The target is primosomal replication protein N from Chitinibacteraceae, possibly a single domain of it. The site consists mostly of strand residues and adjoining loops, and mixes arginines, histidines and glutamines with nonpolar side chains.

Target sequence: MPDRNKAVLGGTLIELPALRYTPAGIPVQHCVISHESSQQENGKLRQVIVEVEAVAVGPTGQAISRLTTGQQLKVRGFFAAAGQRQRRRLVLHINEFELLN

Starting minibinder, 94 residues: GKLDKIVELLREFFKGEKNVKDLKLSAEGNKVKATFVIEDEEDIHDATVILDVKTGKVESSPLYPDPFFDRAYDLAYAFVKKSKKWAKELGLDQ

This is the structural model for those sequences.
Amino acid sequence: MPDRNKAVLGGTLIELPALRYTPAGIPVQHCVISHESSQQENGKLRQVIVEVEAVAVGPTGQAISRLTTGQQLKVRGFFAAAGQRQRRRLVLHINEFELLN
Amino acid sequence: GKLDKIVELLREFFKGEKNVKDLKLSAEGNKVKATFVIEDEEDIHDATVILDVKTGKVESSPLYPDPFFDRAYDLAYAFVKKSKKWAKELGLDQ
Repeated sequence: MPDRNKAVLGGTLIELPALRYTPAGIPVQHCVISHESSQQENGKLRQVIVEVEAVAVGPTGQAISRLTTGQQLKVRGFFAAAGQRQRRRLVLHINEFELLN
Repeated sequence: GKLDKIVELLREFFKGEKNVKDLKLSAEGNKVKATFVIEDEEDIHDATVILDVKTGKVESSPLYPDPFFDRAYDLAYAFVKKSKKWAKELGLDQ
């Protein structure tokens, strides 16, 4: 269906600001995940370096708040805009994660 | 209804609030609701917050996560704080 919006990213947690809460008491954890890899593109290797802004809401955010920068993780989620006028700036909403190493 | 006074007080309290492009306030049953449309130099933010004055239960729904979370949350927290205060003073929280 046209509602598909899925992302998977592996990387290193490089920023983990303090956990915040909505007025309803729902945890909201912002973070930044650094990703480096070599990817196949048109038959050639391309070096990729990117830092991705991410957010996790609810229990997933609570769980991420207990991590430390430098930990490696794989995240799954979806993209949303950073704001109504910033629709080309993406934030990765993390639905689930697993630690690597 | 009973909560009309709280809505009146909220409307006056938020009157002229900087960067609030629109504010919709309503009450139904034991709940007061605010929808803030906030415009800053970079973006427009929507924040909806609902307080049940009897139970103290809060519902909120931000539309977008963004680095200016604080402005929308400050307004929503002020809404909750003032609504609870006035509900108590008017005997509507029992």

All structures and binding effects here are model predictions, and experiments might show something different. Each variant is compared with its parent, the best design so far. Residues belong to the binder unless marked as the target's.

Relative to the parent, Asp40Glu+Val58Met gives a poorer predicted binder. The positions lie in strands 2 and 4. Neither the starting design nor the variant docks reliably, so contacts cannot explain the difference.

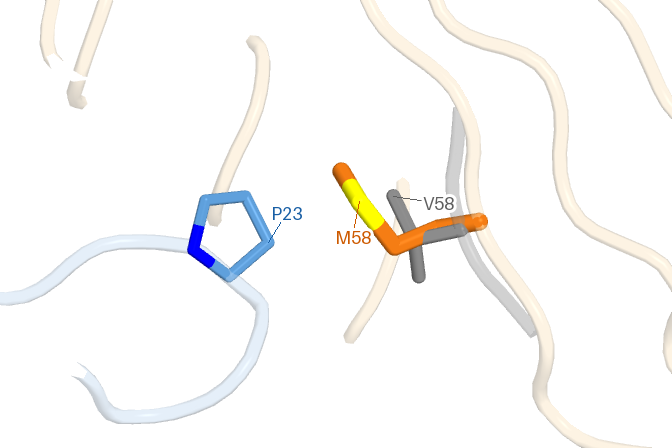
Val58Met near target Pro23, with the parent overlaid on the variant's pose; old side chains are gray, new ones orange and target residues blue. Only one of the repeated predictions is pictured each time, with dashes for its possible hydrogen bonds; a bond that most other predictions lack is treated as absent in the text.

Given Asp43Ile+Asp70Ser, the variant is expected to fall short of the parent. Strand 3 and helix 2 each lose a carboxylate, but again there is no dependable pose to interpret. The starting design remains the parent.

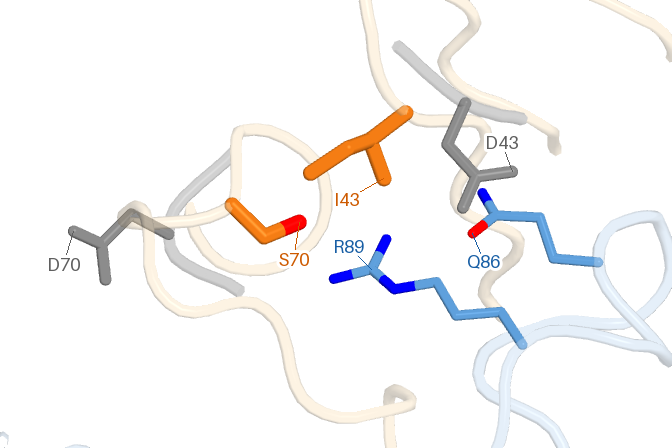
Asp43Ile+Asp70Ser with target Gln86 and Arg89, the parent overlaid on the variant's pose.

The thing to know about Asp66Ile+Pro67Asp is that it greatly strengthens the predicted interaction. A defined pose appears, in which loop residue Ile66 rests against target Ala82 and Gly83 and makes a backbone-to-backbone hydrogen bond with that alanine. Asp67 has no consistent partner. Isoleucine plausibly suits these small, uncharged residues better than aspartate, though removing the proline may also help the loop settle. Both substitutions are carried forward.

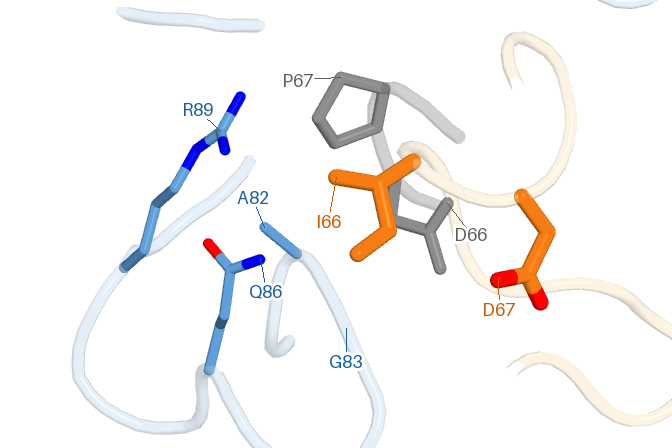
Asp66Ile+Pro67Asp with target Ala82, Gly83, Gln86 and Arg89.

Against this new parent, Glu39Met+Tyr64Lys makes a much poorer binder in the model. Glu39, in strand 2, forms a salt bridge with target Arg85, while the loop's Tyr64 lies along target Ala81 through Gln84. The variant has no reliable pose, which could reflect losing the charge pair, the aromatic surface or both.

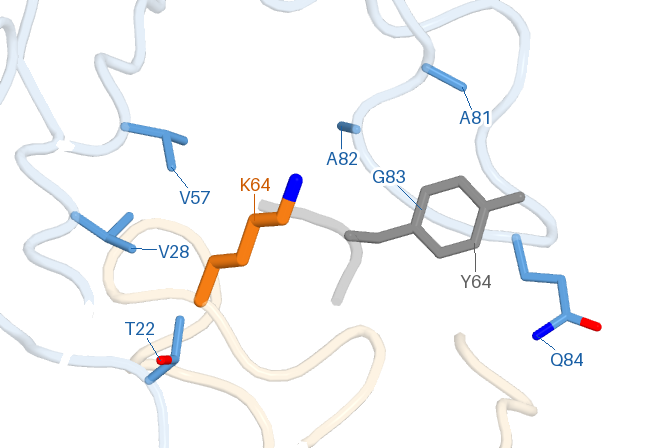
Tyr64Lys overlaid on the parent's pose, with target Ala81 through Gln84.

With Ile44Leu+Pro65Asn, binding is expected to fall below the parent's. Ile44, in strand 3, contacts target Gln84 and Arg85, and the loop's Pro65 sits against target Ala82 and Val91. Docking becomes uncertain, perhaps through altered side-chain shape or a looser loop.

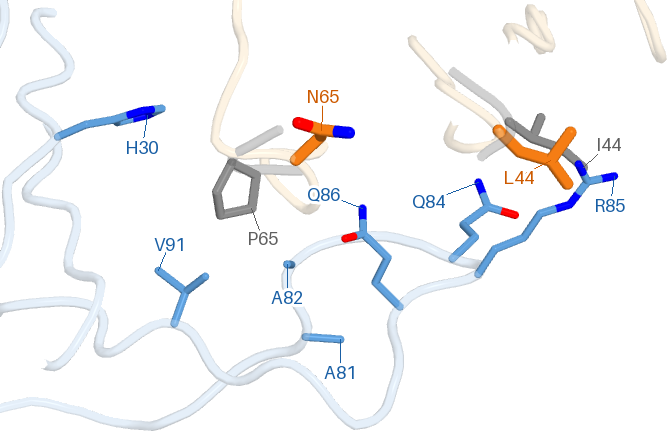
Ile44Leu+Pro65Asn with target Ala82, Gln84, Arg85 and Val91.

Glu59Leu+Tyr64His greatly weakens the modelled interaction, and no clear pose survives. Glu59, in strand 4, has no lasting target contact, so suspicion falls on position 64. The smaller, more polar histidine may cover target Ala81 through Gln84 less well than tyrosine.

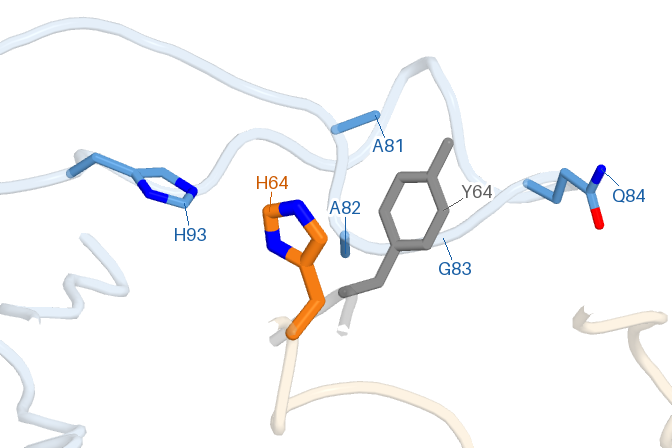
Tyr64His with target Ala81 through Gln84 and His93.

Relative to the parent, Ser60Asp+Leu63Tyr+Pro65Asn+Tyr77Met yields a far better predicted binder, and the pose shifts. In strand 4, Ser60 touches target Pro23, whereas Asp60 hydrogen bonds to target Thr22 and the backbone of target Ala24. In the loop, Tyr63 covers target Thr22 and Pro23 where leucine has no steady contact, and Asn65 trades proline's packing for a hydrogen bond to the backbone of target Ala82. In helix 2, Met77 settles against target Pro23, which tyrosine only grazes.

Elsewhere, Ile66 now meets target His30 and Asp67 pairs with target Arg89. Some contacts with target Ala81 and Gln84 disappear, and Lys21 approaches the like-charged target Arg85. A better fit around target Thr22 to Ala24 is a likely contributor, but no substitution is isolated. All four are kept.

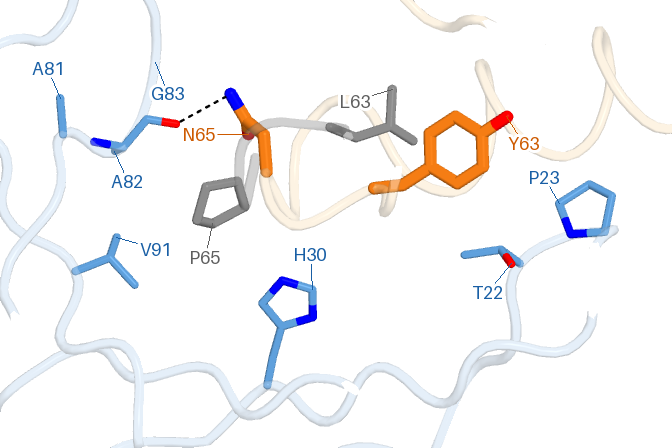
Leu63Tyr+Pro65Asn with target Thr22, Pro23, His30 and Ala82.

Given Tyr63Leu+Asn65Ala, the variant is expected to trail the parent. Leucine gives up the ring's contact with target Thr22 and Pro23. Ala65 makes a backbone hydrogen bond to target His30 in place of asparagine's bond to target Ala82, and Asp67 loses its salt bridge. New packing by Ile66 and Phe69 apparently does not compensate.

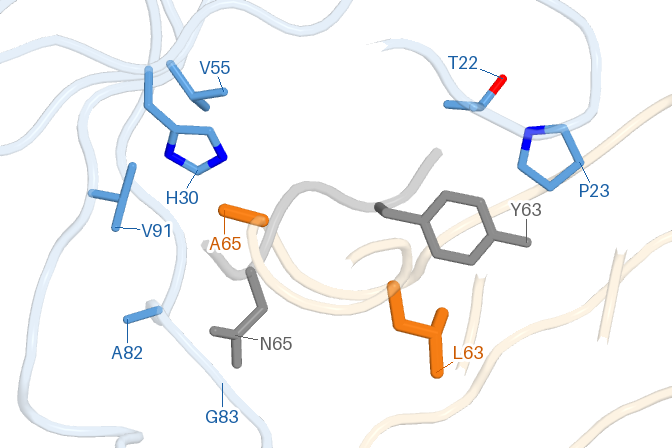
Tyr63Leu+Asn65Ala with target Thr22, Pro23, His30 and Ala82.

The predicted effect of Asp60Ile+Tyr64Val is a much weaker interaction, with no settled pose. Isoleucine cannot reproduce aspartate's hydrogen bonds to target Thr22 and Ala24. In this parent Tyr64 leans on target His93 and bonds through its backbone to target His30, an arrangement the shorter valine may support poorly.

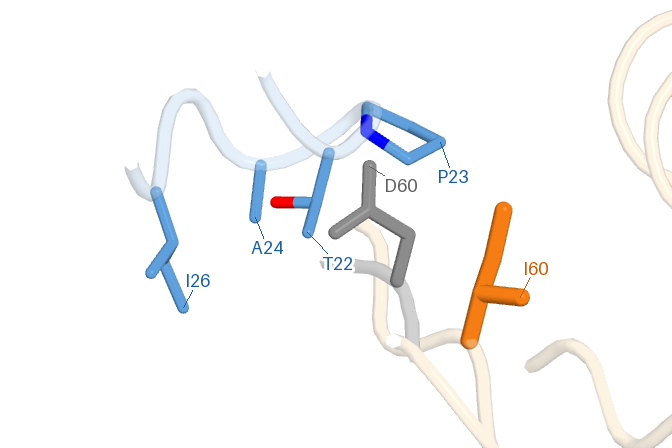
Asp60Ile with target Thr22, Pro23, Ala24 and Ile26.

Compared with the parent, Phe69Ala+Asp70Tyr produces a far poorer computed binder. In helix 2, Phe69 lies against target Arg20, Tyr21 and Val28, and Asp70 forms a salt bridge with the same arginine. Alanine scarcely reaches target Arg20, while Tyr70 contacts it and target His30 without supplying a charge. The pose moves, and Asn65 and Asp67 lose their polar links. A ring at 70 seems no replacement for a ring at 69 beside an acid.

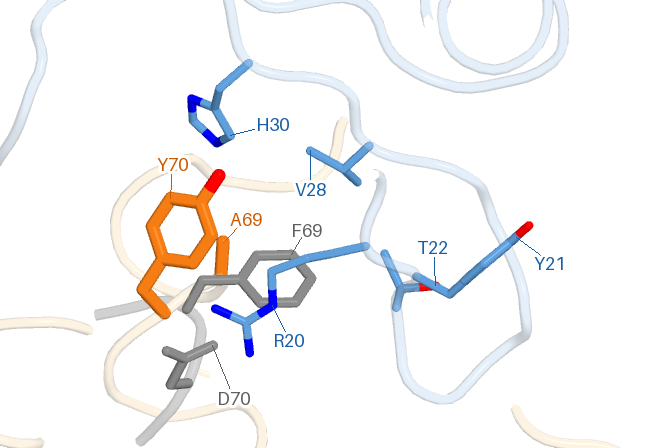
Phe69Ala+Asp70Tyr with target Arg20, Tyr21, Val28 and His30.

With Asp60Leu+Tyr63Leu, the variant is expected to fall far short of the parent, and it cannot be placed reliably. Both the carboxylate and the ring facing target Thr22 to Ala24 are gone. Since earlier designs dock with Leu63, losing Asp60 is the likelier cause.

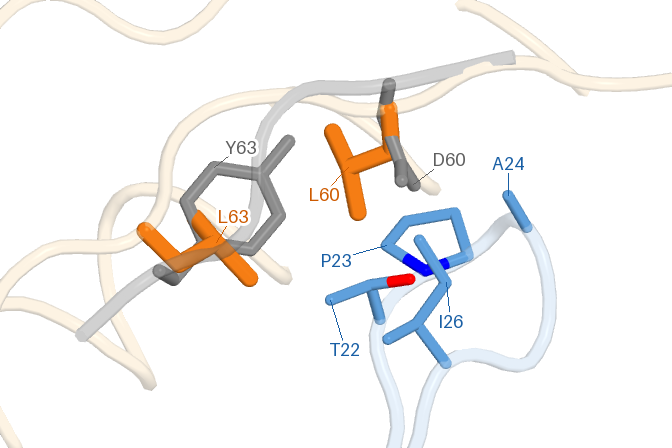
Asp60Leu+Tyr63Leu overlaid on the parent's pose, with target Thr22, Pro23 and Ala24.

Tyr63Ala+Phe69Gln sharply weakens the predicted interaction. Ala63 loses hold of target Thr22 and Pro23, and Gln69 merely brushes target Arg20 instead of spanning phenylalanine's patch. Asn65 also loses its bond to target Ala82. Although Tyr64 and Ile66 find extra contacts, the result suggests that this surface favors broad aromatic side chains.

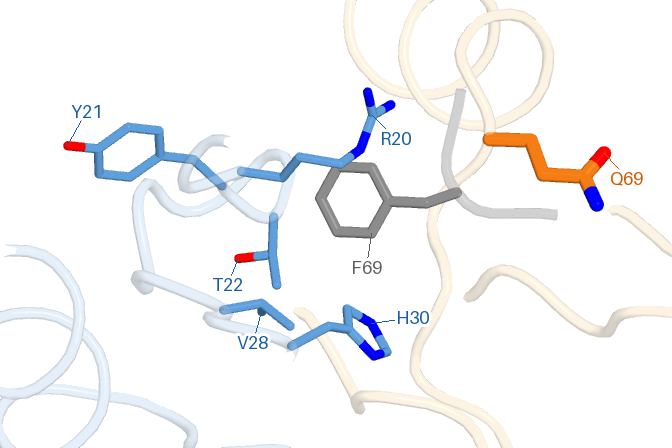
Phe69Gln with target Arg20, Tyr21 and Val28.

Relative to the parent, Ala47Phe+Pro62Gly makes a better predicted binder. Position 47, in strand 3, has no stable target contact before or after, and glycine removes the loop proline's faint contact with target Thr22 and Val57. Direct contacts therefore do not explain the gain. It may be indirect, as Asp46 regains a hydrogen bond to target Gln84 and Lys21 no longer sits near target Arg85. Both substitutions are carried forward.

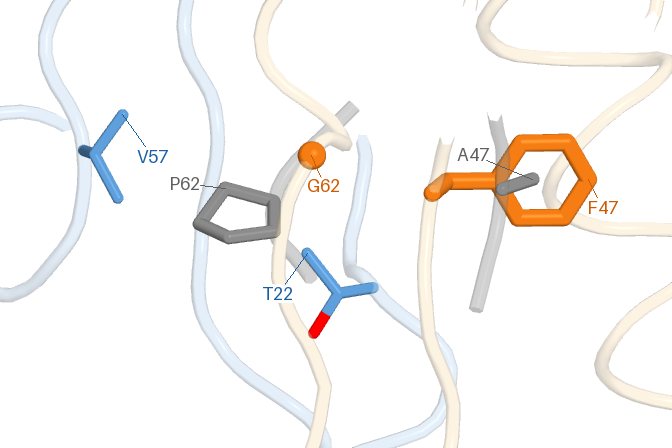
Ala47Phe+Pro62Gly with target Thr22 and Val57.

Given Asp4Glu+Ile66Pro, expected binding drops far below the parent's. Position 4, in helix 1, engages the target in neither form. Pro66 still touches target His30 but loses isoleucine's backbone hydrogen bond to it. Proline has no amide hydrogen and constrains the backbone, either of which could account for the loss.

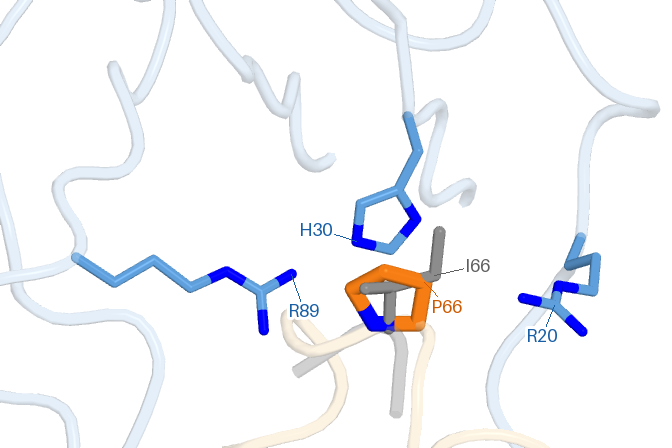
Ile66Pro with target Arg20, His30 and Arg89.

The thing to know about Asp46Thr+Tyr64Thr+Ala76Leu+Met77Ile is that it greatly weakens the modelled interaction. Thr46 loses the hydrogen bond to target Gln84. Thr64 keeps the backbone bond to target His30, and even adds a hydrogen bond to target His93 and contact with target Val91. Positions 76 and 77, in helix 2, still touch target Pro23, but Val58 and Tyr63 no longer do. The branched replacements may crowd that proline's other partners, though the four effects cannot be separated.

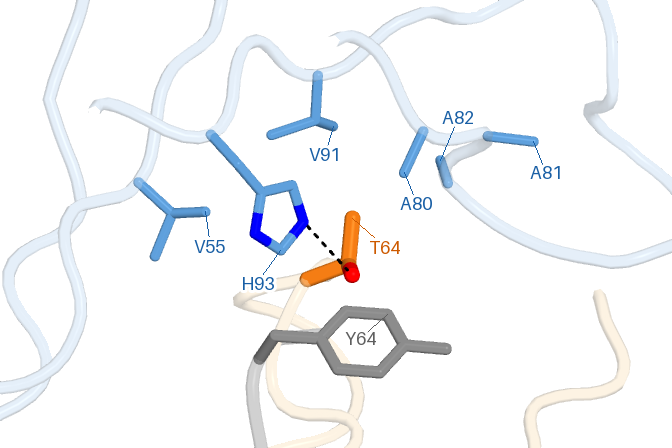
Tyr64Thr with target Ala81, Ala82, Val91 and His93.

Against the parent, Ile44Asp+Asp60Val+Asn65Tyr+Met77Phe gives a much poorer predicted binder, with no trustworthy pose. It puts a charge where Ile44 packs against target Gln84 and Arg85, removes Asp60's hydrogen-bonding group, and adds bulk where Asn65 meets target Ala82 and Met77 meets target Pro23. Any of these could contribute.

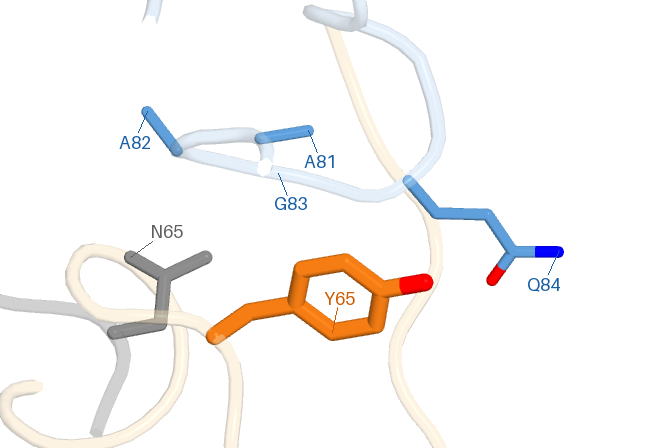
Asn65Tyr with target Ala81 through Gln84.

The best design overall carries Ala47Phe+Ser60Asp+Pro62Gly+Leu63Tyr+Pro65Asn+Asp66Ile+Pro67Asp+Tyr77Met. It has a confidently modelled interface and is predicted to bind far better than the start.

Final sequence: GKLDKIVELLREFFKGEKNVKDLKLSAEGNKVKATFVIEDEEDIHDFTVILDVKTGKVEDSGYYNIDFFDRAYDLAMAFVKKSKKWAKELGLDQ

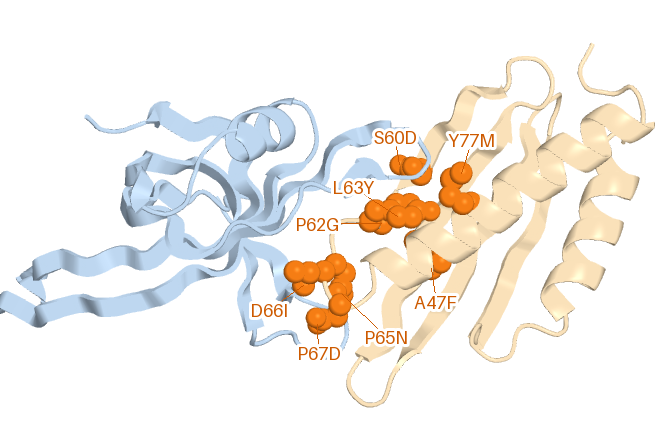
The final complex, with the target pale blue, the binder pale orange and side chains that differ from the start as orange spheres.

The predictions favor a binder that surrounds target Thr22 to Ala24, with a hydrogen-bonding aspartate at 60, an aromatic ring at 63, and Val58, Tyr73, Ala76 and Met77 fitted around target Pro23. Nearby, they favor phenylalanine at 69 over target Arg20, Tyr21 and Val28. In the loop, the preferred arrangement has Tyr64 against target His93, a compact polar Asn65 bonding to target Ala82, and a nonpolar Ile66, with the backbones of 64 and 66 bonding to target His30. Acids at 39, 67 and 70 pair with target Arg85, Arg89 and Arg20 respectively, while Asp43, Ile44 and Asp46 hold the target's Gly83 to Gln86 loop. Phe47 and Gly62 are favored as a pair, apparently indirectly.

The predictions disfavor variants with aliphatic residues at 60, nonaromatic residues at 63 or 69, proline at 66, or any of the tested replacements for Tyr64. Because every variant combines substitutions, these preferences are firmest at 60, 63, 64 and 69, where different replacements point the same way.